# Side-chain replacements in a nanobody against a YbjN domain-containing protein

The target is a YbjN domain-containing protein from an Acidimicrobiia bacterium.

Target sequence: MNSTQLADLARTWHADPDSGVVGIDLSREGWVGVRFEQTVRDFTTIWFTVGELTVAYEAYLSPPPRVNGEQVYELCLKRNASYWLAHIAIDRHGDLVIRGQFPVADADEDKFDDVLGVVYELVELTFRPVVRVGFERT

Starting nanobody, numbered sequentially along the chain: QVQLQESGGGLVQPGGSLRLSCAASGSLIHRYDFGWYRQAPGKQRELVAAITRFGTINYADSVKGRFTISRDNAKNTVYLQMNSLKPEDTAVYYCTAIKPFKKKEYWGQGTQVTVSS

Co-folded model of the target and the binder:
């Protein structure tokens, strides 16, 4: 599957009235953005890029914790222990992101569905605890 | 695309046990989240237990410690082990399958559980 085929798949998800995919973003060359609804916050956007060897993806979770960084990072590491397809990481700007990758040879609709599912669940379980611990003083 | 068939319901005395099974058929069953709901006559349908495709489990407070949900992806089957049954557990129990971000929800036909002397 190439980037054009992924964009076509994303359009299929967006057109499905039973889908929680509410937008696609193709404005960034070489990337496919898929935006879906959450319950703990309004939306998540997953950005996919199809490389030579791997499909890589990333979604924003939160800015750097303002307080209790050690507790926030421990929470994130414990979340990571339960998942194999995606993990919470710190990007070059210090933001908390959810990212992962898989071999291009494995790229199909079911693999992308699993990626959407794991990012959805990680945000649902992690977003509010991170905000509470990392941005609230009590 | 997903078909669900419950089994294992019946009449049991208070304090007894039952195991409900939900046989799922269709494409890529292991990629669905599953749940058990119940509805007693004249009451709202309520969530009893849920298990995600990644193994995260949630129970209603009224059944915690008594009920156990599990899934066997090799057999495409979801189980609800119900122990220490009470008359209040009497209801029709429904199996459900859903992908939360897809919002498409599938339901079985239900199986009756009756807890009575």
């Amino acid at each position: 599957m190439n980037s054009t085929q992924l964009a076509d798949l994303a359009r299929t998800w967006h057109a499905d009235p039973d889908s929680g995919v509410v937008g696609i973003d193709l404005s960034r060359e070489g990337w496919v953005g898929v935006r879906f609804e959450q319950t703990v916050r309004d939306f998540t956007t997953i950005w996919f890029t199809v490389g030579e060897l791997t499909v890589a993806y990333e979604a924003y979770l939160s800015p750097p914790p303002r307080v209790n960084g050690e507790q926030v990072y421990e929470l994130c590491l414990k979340r990571n222990a339960s998942y194999w397809l995606a993990h919470i990481a710190i990007d070059r700007h210090g933001d908390l992101v959810i990212r992962g990758q898989f071999p291009v040879a494995d790229a199909d609709e079911d693999k992308f569905d699993d990626v959407l599912g794991v990012v959805y669940e990680l945000v649902e379980l992690t977003f509010r605890p991170v905000v509470r611990v990392g941005f609230e003083r009590t | 695309q997903v078909q669900l068939q419950e089994s294992g319901g019946g009449l049991v005395q208070p304090g007894g046990s039952l195991r409900l099974s939900c046989a799922a058929s269709g494409s890529l069953i292991h990629r669905y989240d599953f749940g058990w709901y119940r509805q007693a006559p004249g009451k709202q349908r309520e969530l009893v237990a849920a298990i995600t495709r990644f193994g995260t489990i949630n129970y209603a407070d009224s059944v915690k410690g008594r009920f156990t949900i599990s899934r066997d992806n090799a057999k495409n089957t979801v189980y609800l082990q119900m122990n220490s049954l009470k008359p209040e557990d009497t209801a029709v129990y429904y199996c459900t399958a859903i992908k939360p971000f897809k919002k498409k929800e599938y339901w079985g036909q239900g199986t009756q559980v009756t807890v009575s002397s």

All structures and binding effects described here are computed predictions, and none is an experimental measurement.

## L28S

L28, in the nanobody's CDR1, rests against target D110. Replacing it with serine is predicted to leave binding essentially unchanged, so the starting design remains the current lead. S28 has no lasting contact, and binder R31 stops packing against target D114, which suggests that neither packing interaction contributes much.

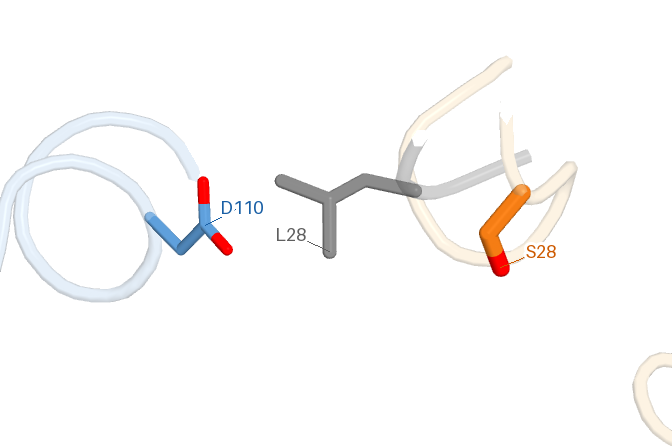
L28S beside target D110, with the old side chain in gray, the new one in orange and the target in blue. Dashes in these pictures mark polar contacts in a single prediction; a bond that most other predictions lack is treated as absent in the text.

## T52R + T56I + K102M

The CDR2 residues T52 and T56 both hydrogen-bond to target E121, while K102 in CDR3 only grazes the target. Together, the replacements are predicted to diminish binding. No reliable pose emerges. Larger side chains may crowd target E121, but the individual effects cannot be separated.

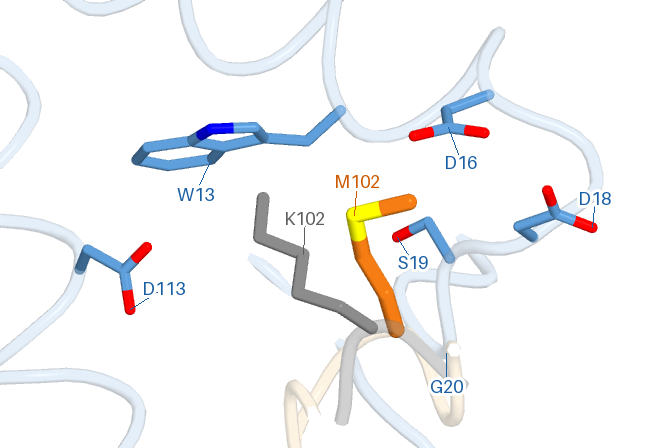
K102M superimposed on the earlier pose, near target W13, D16, D18, S19, G20 and D113.

## R31K + R53N + K104N

Binder R31 forms a salt bridge with target D114, binder R53 bridges to target D113 and D114, and binder K104 lies against target D18. This variant is predicted to diminish binding sharply. Its placement is uncertain, but a plausible cause is that neutral N53 cannot balance the aspartates on the target helix.

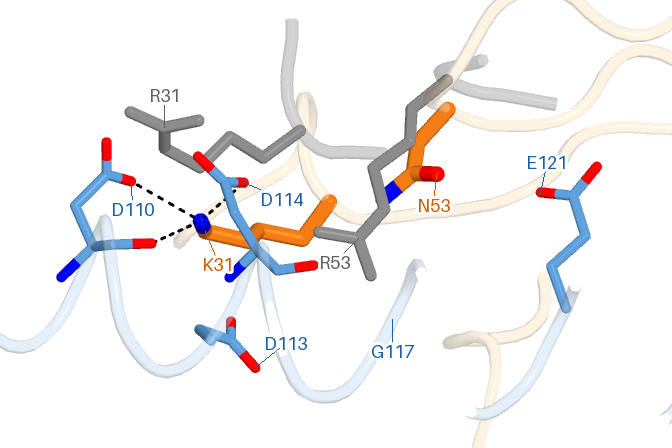
R31K and R53N with target D110, D113, D114, G117 and E121.

## T56M

Methionine replaces binder T56, a hydrogen-bond partner of target E121. The change is predicted to diminish binding, and the complex cannot be modelled with confidence. The long, flexible side chain may fit poorly in a space that suits compact threonine.

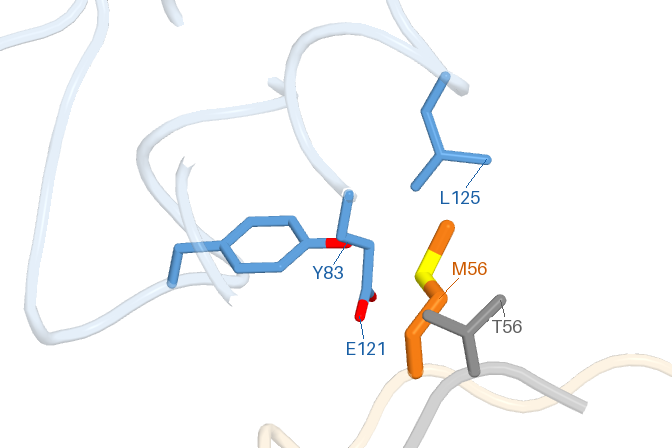
T56M with target Y83, E121 and L125.

## K103S

K103 in CDR3 makes a backbone hydrogen bond with target D18, contacts target D18 and G20, and forms a salt bridge with target E37. Serine here is predicted to diminish binding greatly. No dependable structure results, although serine, short and uncharged, presumably cannot replace the pairing with the glutamate.

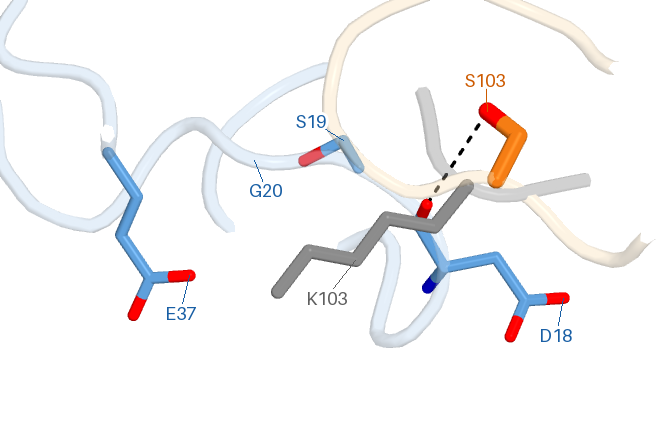
K103S with target D18, S19, G20 and E37.

## F34L

F34 in CDR1 has no stable contact with the target. Its replacement by leucine is predicted to boost binding, and this variant becomes the current lead. L34 makes no lasting contact either, but binder F101 now reaches target Y120 and binder K102 gains a salt bridge with target D113, while binder R31 loses its packing against target D114. The benefit is probably indirect, perhaps through a change in how the binding loops sit.

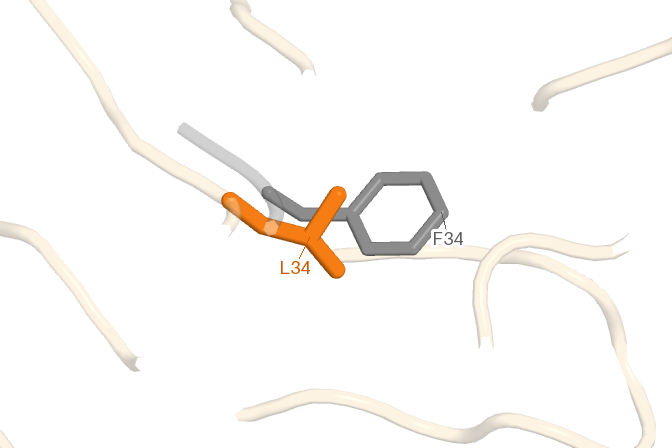
F34L, with no target residue near enough to be drawn.

## R31F + F54S + T56S

In the current lead, R31 pairs with target D110 and D114, F54 covers target Y83, G117, V118 and E121, and T56 contacts target E121 and L125. The combination is predicted to diminish binding severely and yields no trustworthy pose. Removing both a complementary charge and a broad nonpolar surface is a likely explanation, though no single replacement can be blamed.

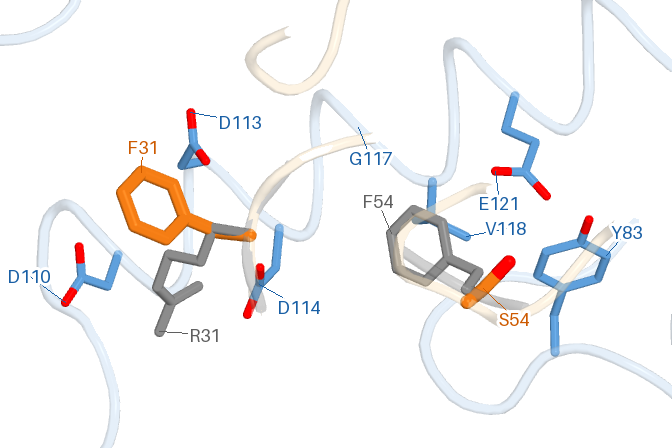
F54S and R31F superimposed on the earlier pose, with target Y83, D110, D113, D114, G117, V118 and E121.

## R31K + F101L + K104L

Binder R31 engages target D110 and D114. Binder F101 lies against target D113, L116, G117 and Y120 and shares a backbone hydrogen bond with target G20, while binder K104 only brushes target D16 and D18. These replacements are predicted to boost binding, and all three join F34L in the current lead.

K31 keeps a hydrogen bond to the backbone of target D110 and the salt bridge with target D114. L101 retains its backbone bond and its contacts with target L116 and Y120, exchanging target D113 and G117 for F36. L104 remains peripheral. Binder K102 moves its salt bridge from target D113 to D16 and meets target W13. Leucine at 101 may suit the hydrophobic patch better, but its contribution is not isolated.

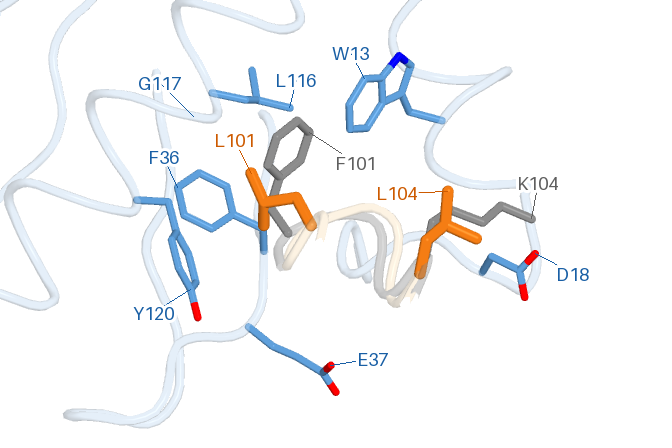
F101L and K104L with target W13, D18, F36, E37, L116, G117 and Y120.

## P100G

P100 in CDR3 sits against target Y120. Glycine in its place is predicted to diminish binding strongly. G100 only skims target D113, binder K99 loses its salt bridge to that aspartate, and binder F54 loses contact with target E121. Binder R53 gains a hydrogen bond to the backbone of target D113, and binder D33 no longer lies near the like-charged target E121, but these changes evidently do not compensate. In this particular loop sequence, the rigid proline may help position its neighbours.

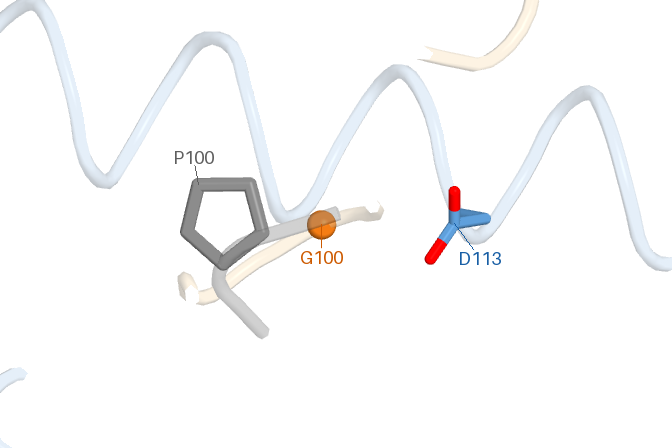
P100G near target D113, with the previous binder superimposed on the new pose.

## P100L

Leucine replaces the same proline beside target Y120. This variant is also predicted to diminish binding greatly, and its position on the target is unresolved. Nonpolar character alone seems insufficient, since leucine may be too bulky or favor a different loop shape.

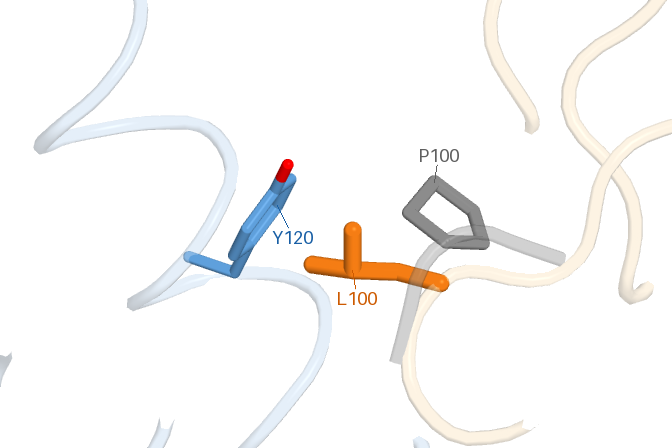
P100L superimposed on the earlier pose, beside target Y120.

## F54L

The ring of F54 in CDR2 spans target Y83, G117, V118 and E121. Exchanging it for leucine is predicted to diminish binding sharply, with no convincing pose. A glycine such as target G117 leaves a shallow spot on a helix, which a flat ring probably covers better than a branched side chain.

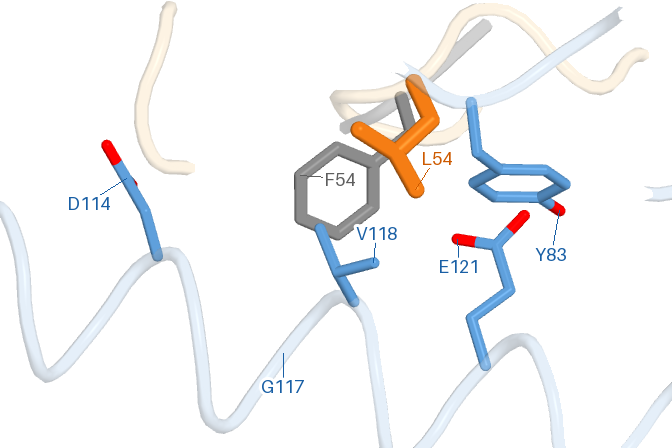
F54L with target Y83, D114, G117, V118 and E121.

## F54H

Histidine replaces binder F54 over the same target patch. It too is predicted to diminish binding severely and leaves the complex poorly defined. A smaller, more polar ring appears inadequate, so the site probably needs the size and hydrophobicity of phenylalanine as well as its flatness.

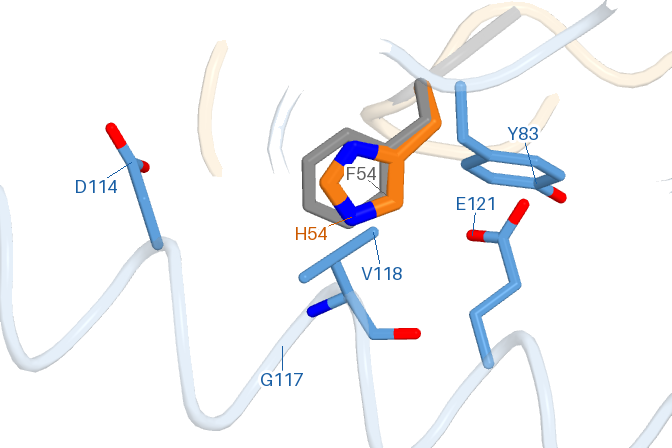
F54H superimposed on the earlier pose, with target Y83, D114, G117, V118 and E121.

## T56L + K102V + K103Y

Binder T56 hydrogen-bonds to target Y83 and E121 and touches target L125. Binder K102 and K103 form salt bridges with target D16 and E37, respectively. Replacing all three is predicted to diminish binding greatly. New contacts cannot be assigned reliably, but removing two positive charges beside acidic residues is probably costly, in keeping with K103S.

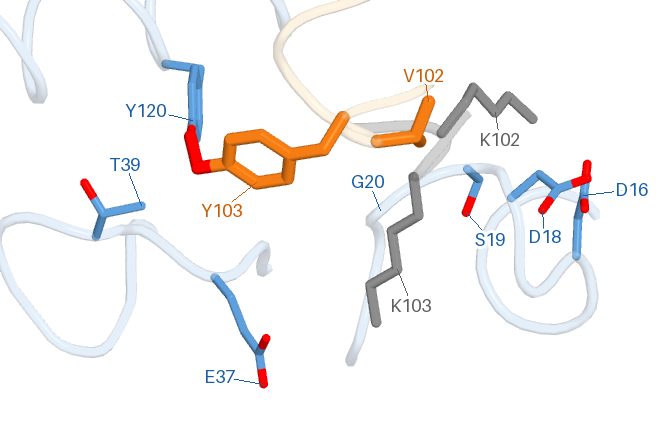
K102V and K103Y with target D16, D18, S19, G20, E37, T39 and Y120.

## H30S + T56R + K99D

H30 in CDR1 has no persistent contact, binder T56 sits among target Y83, E121 and L125, and K99 in CDR3 pairs with target D113. The variant is predicted to diminish binding strongly and has no well-defined pose. Aspartate at 99 may repel target D113, and arginine may be too long for position 56.

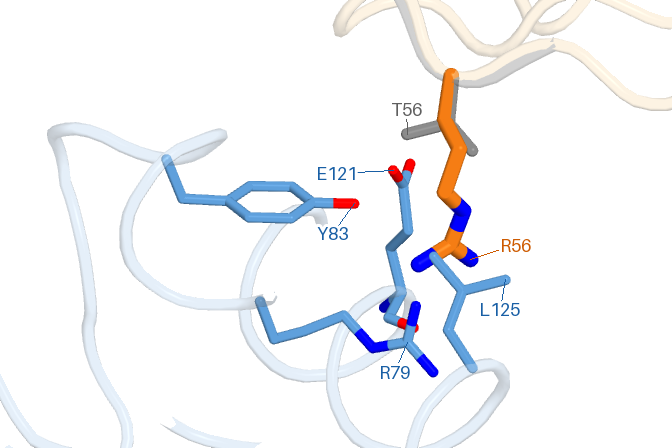
T56R superimposed on the earlier pose, with target R79, Y83, E121 and L125.

## L101I

Binder L101 contacts target F36, L116 and Y120 and hydrogen-bonds to the backbone of target G20. With isoleucine, predicted binding is about the same, and the current lead keeps leucine. I101 preserves all these contacts, suggesting that the patch accepts either branching pattern. Elsewhere, binder K102 switches from target D16 to D113, and binder D33 is no longer close to target E121.

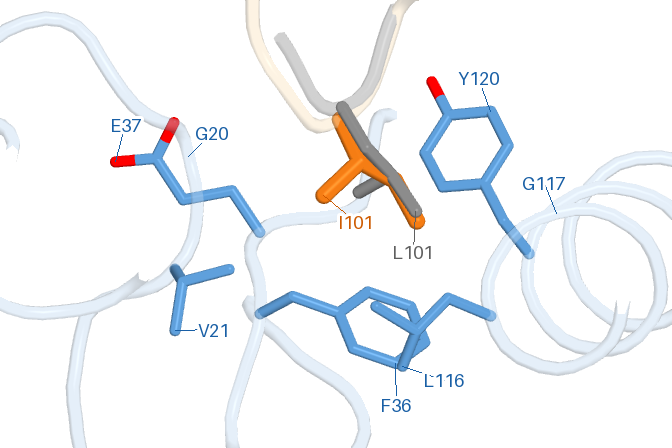
L101I with target G20, V21, F36, E37, L116, G117 and Y120.

## R53K + T56R + K99A

Binder R53 bridges to target D113 and D114, binder K99 also pairs with target D113, and binder T56 contacts target Y83, E121 and L125. This set is predicted to diminish binding sharply. Without a credible pose, the cause is uncertain. Lysine may span the aspartates less well than the forked end of arginine, and position 56 may again be overfilled.

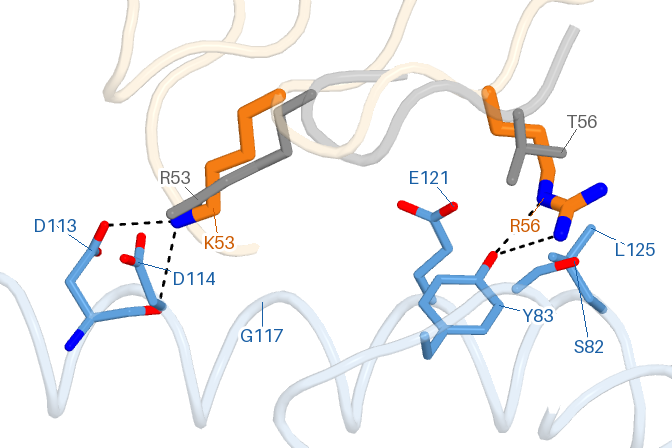
T56R and R53K with target S82, Y83, D113, D114, G117, E121 and L125.

## T56V + K99N + P100G

Binder T56 hydrogen-bonds to target Y83 and E121, binder K99 pairs with target D113, and binder P100 leans on target Y120. Together, the replacements are predicted to boost binding, and all are carried into the current lead.

V56, similar in shape to threonine but nonpolar, packs against target Y83 and L125. N99 has no stable contact, and G100 only grazes target Y120. Binder K31 and K102 both gain salt bridges with target D113, the latter leaving target W13 and D16. Binder L101 now rests on target G20 without the backbone hydrogen bond.

Because P100G alone is predicted to diminish binding strongly, its effect appears to depend on the accompanying replacements. Proline may become dispensable once other lysines take over the role of K99, and valine may supply a good nonpolar fit. No variant isolates the source of the gain.

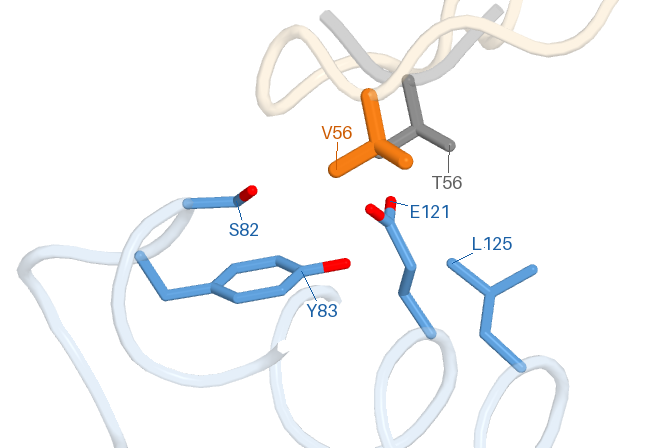
T56V with target S82, Y83, E121 and L125.

## K103S

In the current lead, K103 lies against target E37 and forms a salt bridge with it. Serine is once more predicted to diminish binding greatly. S103 holds no lasting contact, and binder F54 loses its packing against target E121. The same outcome in two backgrounds suggests that this salt bridge anchors CDR3.

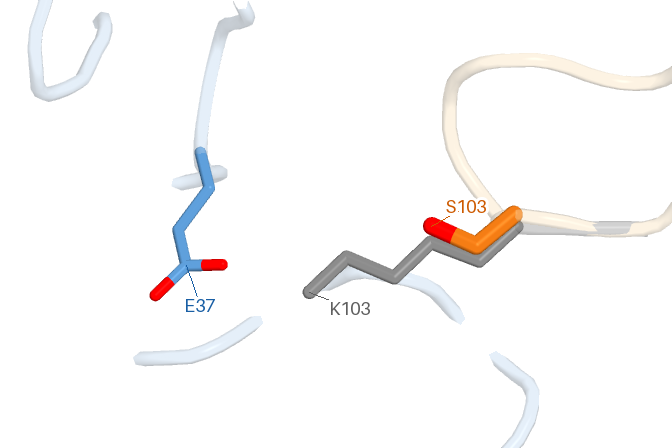
K103S beside target E37.

## R31K + F34L + T56V + K99N + P100G + F101L + K104L

The best design overall carries these seven replacements. Together they are predicted to boost binding greatly over the starting nanobody, and the interface is modelled with confidence.

Final sequence: QVQLQESGGGLVQPGGSLRLSCAASGSLIHKYDLGWYRQAPGKQRELVAAITRFGVINYADSVKGRFTISRDNAKNTVYLQMNSLKPEDTAVYYCTAINGLKKLEYWGQGTQVTVSS

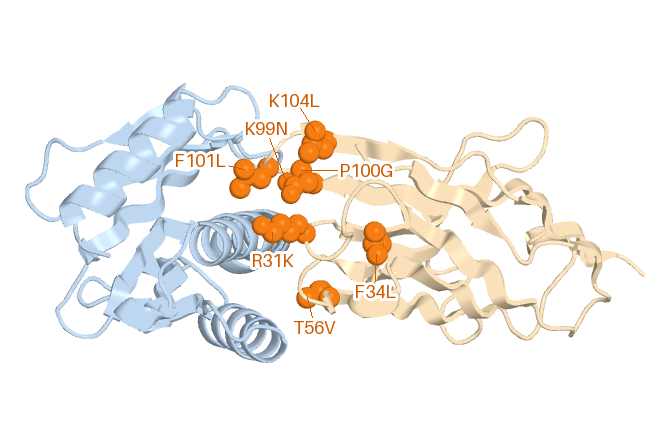
The final complex, with the target in pale blue, the binder in pale orange and the side chains that differ from the start as orange spheres.

## What the predictions favor

The predictions favor positive charges facing the target's acidic residues. Binder K103 pairs with target E37, and binder K31, R53 and K102 share the helical patch of target D110, D113 and D114. The evidence is clearest for K103, as the others are replaced only in combinations.

They also favor nonpolar side chains of the appropriate shape: phenylalanine at binder position 54 over target G117 and V118, leucine or isoleucine at 101 against target F36, L116 and Y120, and a compact, branched valine or threonine at 56. Binder T52 supplies a hydrogen bond to target E121, and leucine at binder position 34 appears to help indirectly.

The changes to avoid are serine at 103, leucine or histidine at 54, long side chains at 56 and, probably, negative charge facing target D113. Replacing binder P100 alone with glycine or leucine is also disfavored, although glycine is accepted alongside T56V + K99N.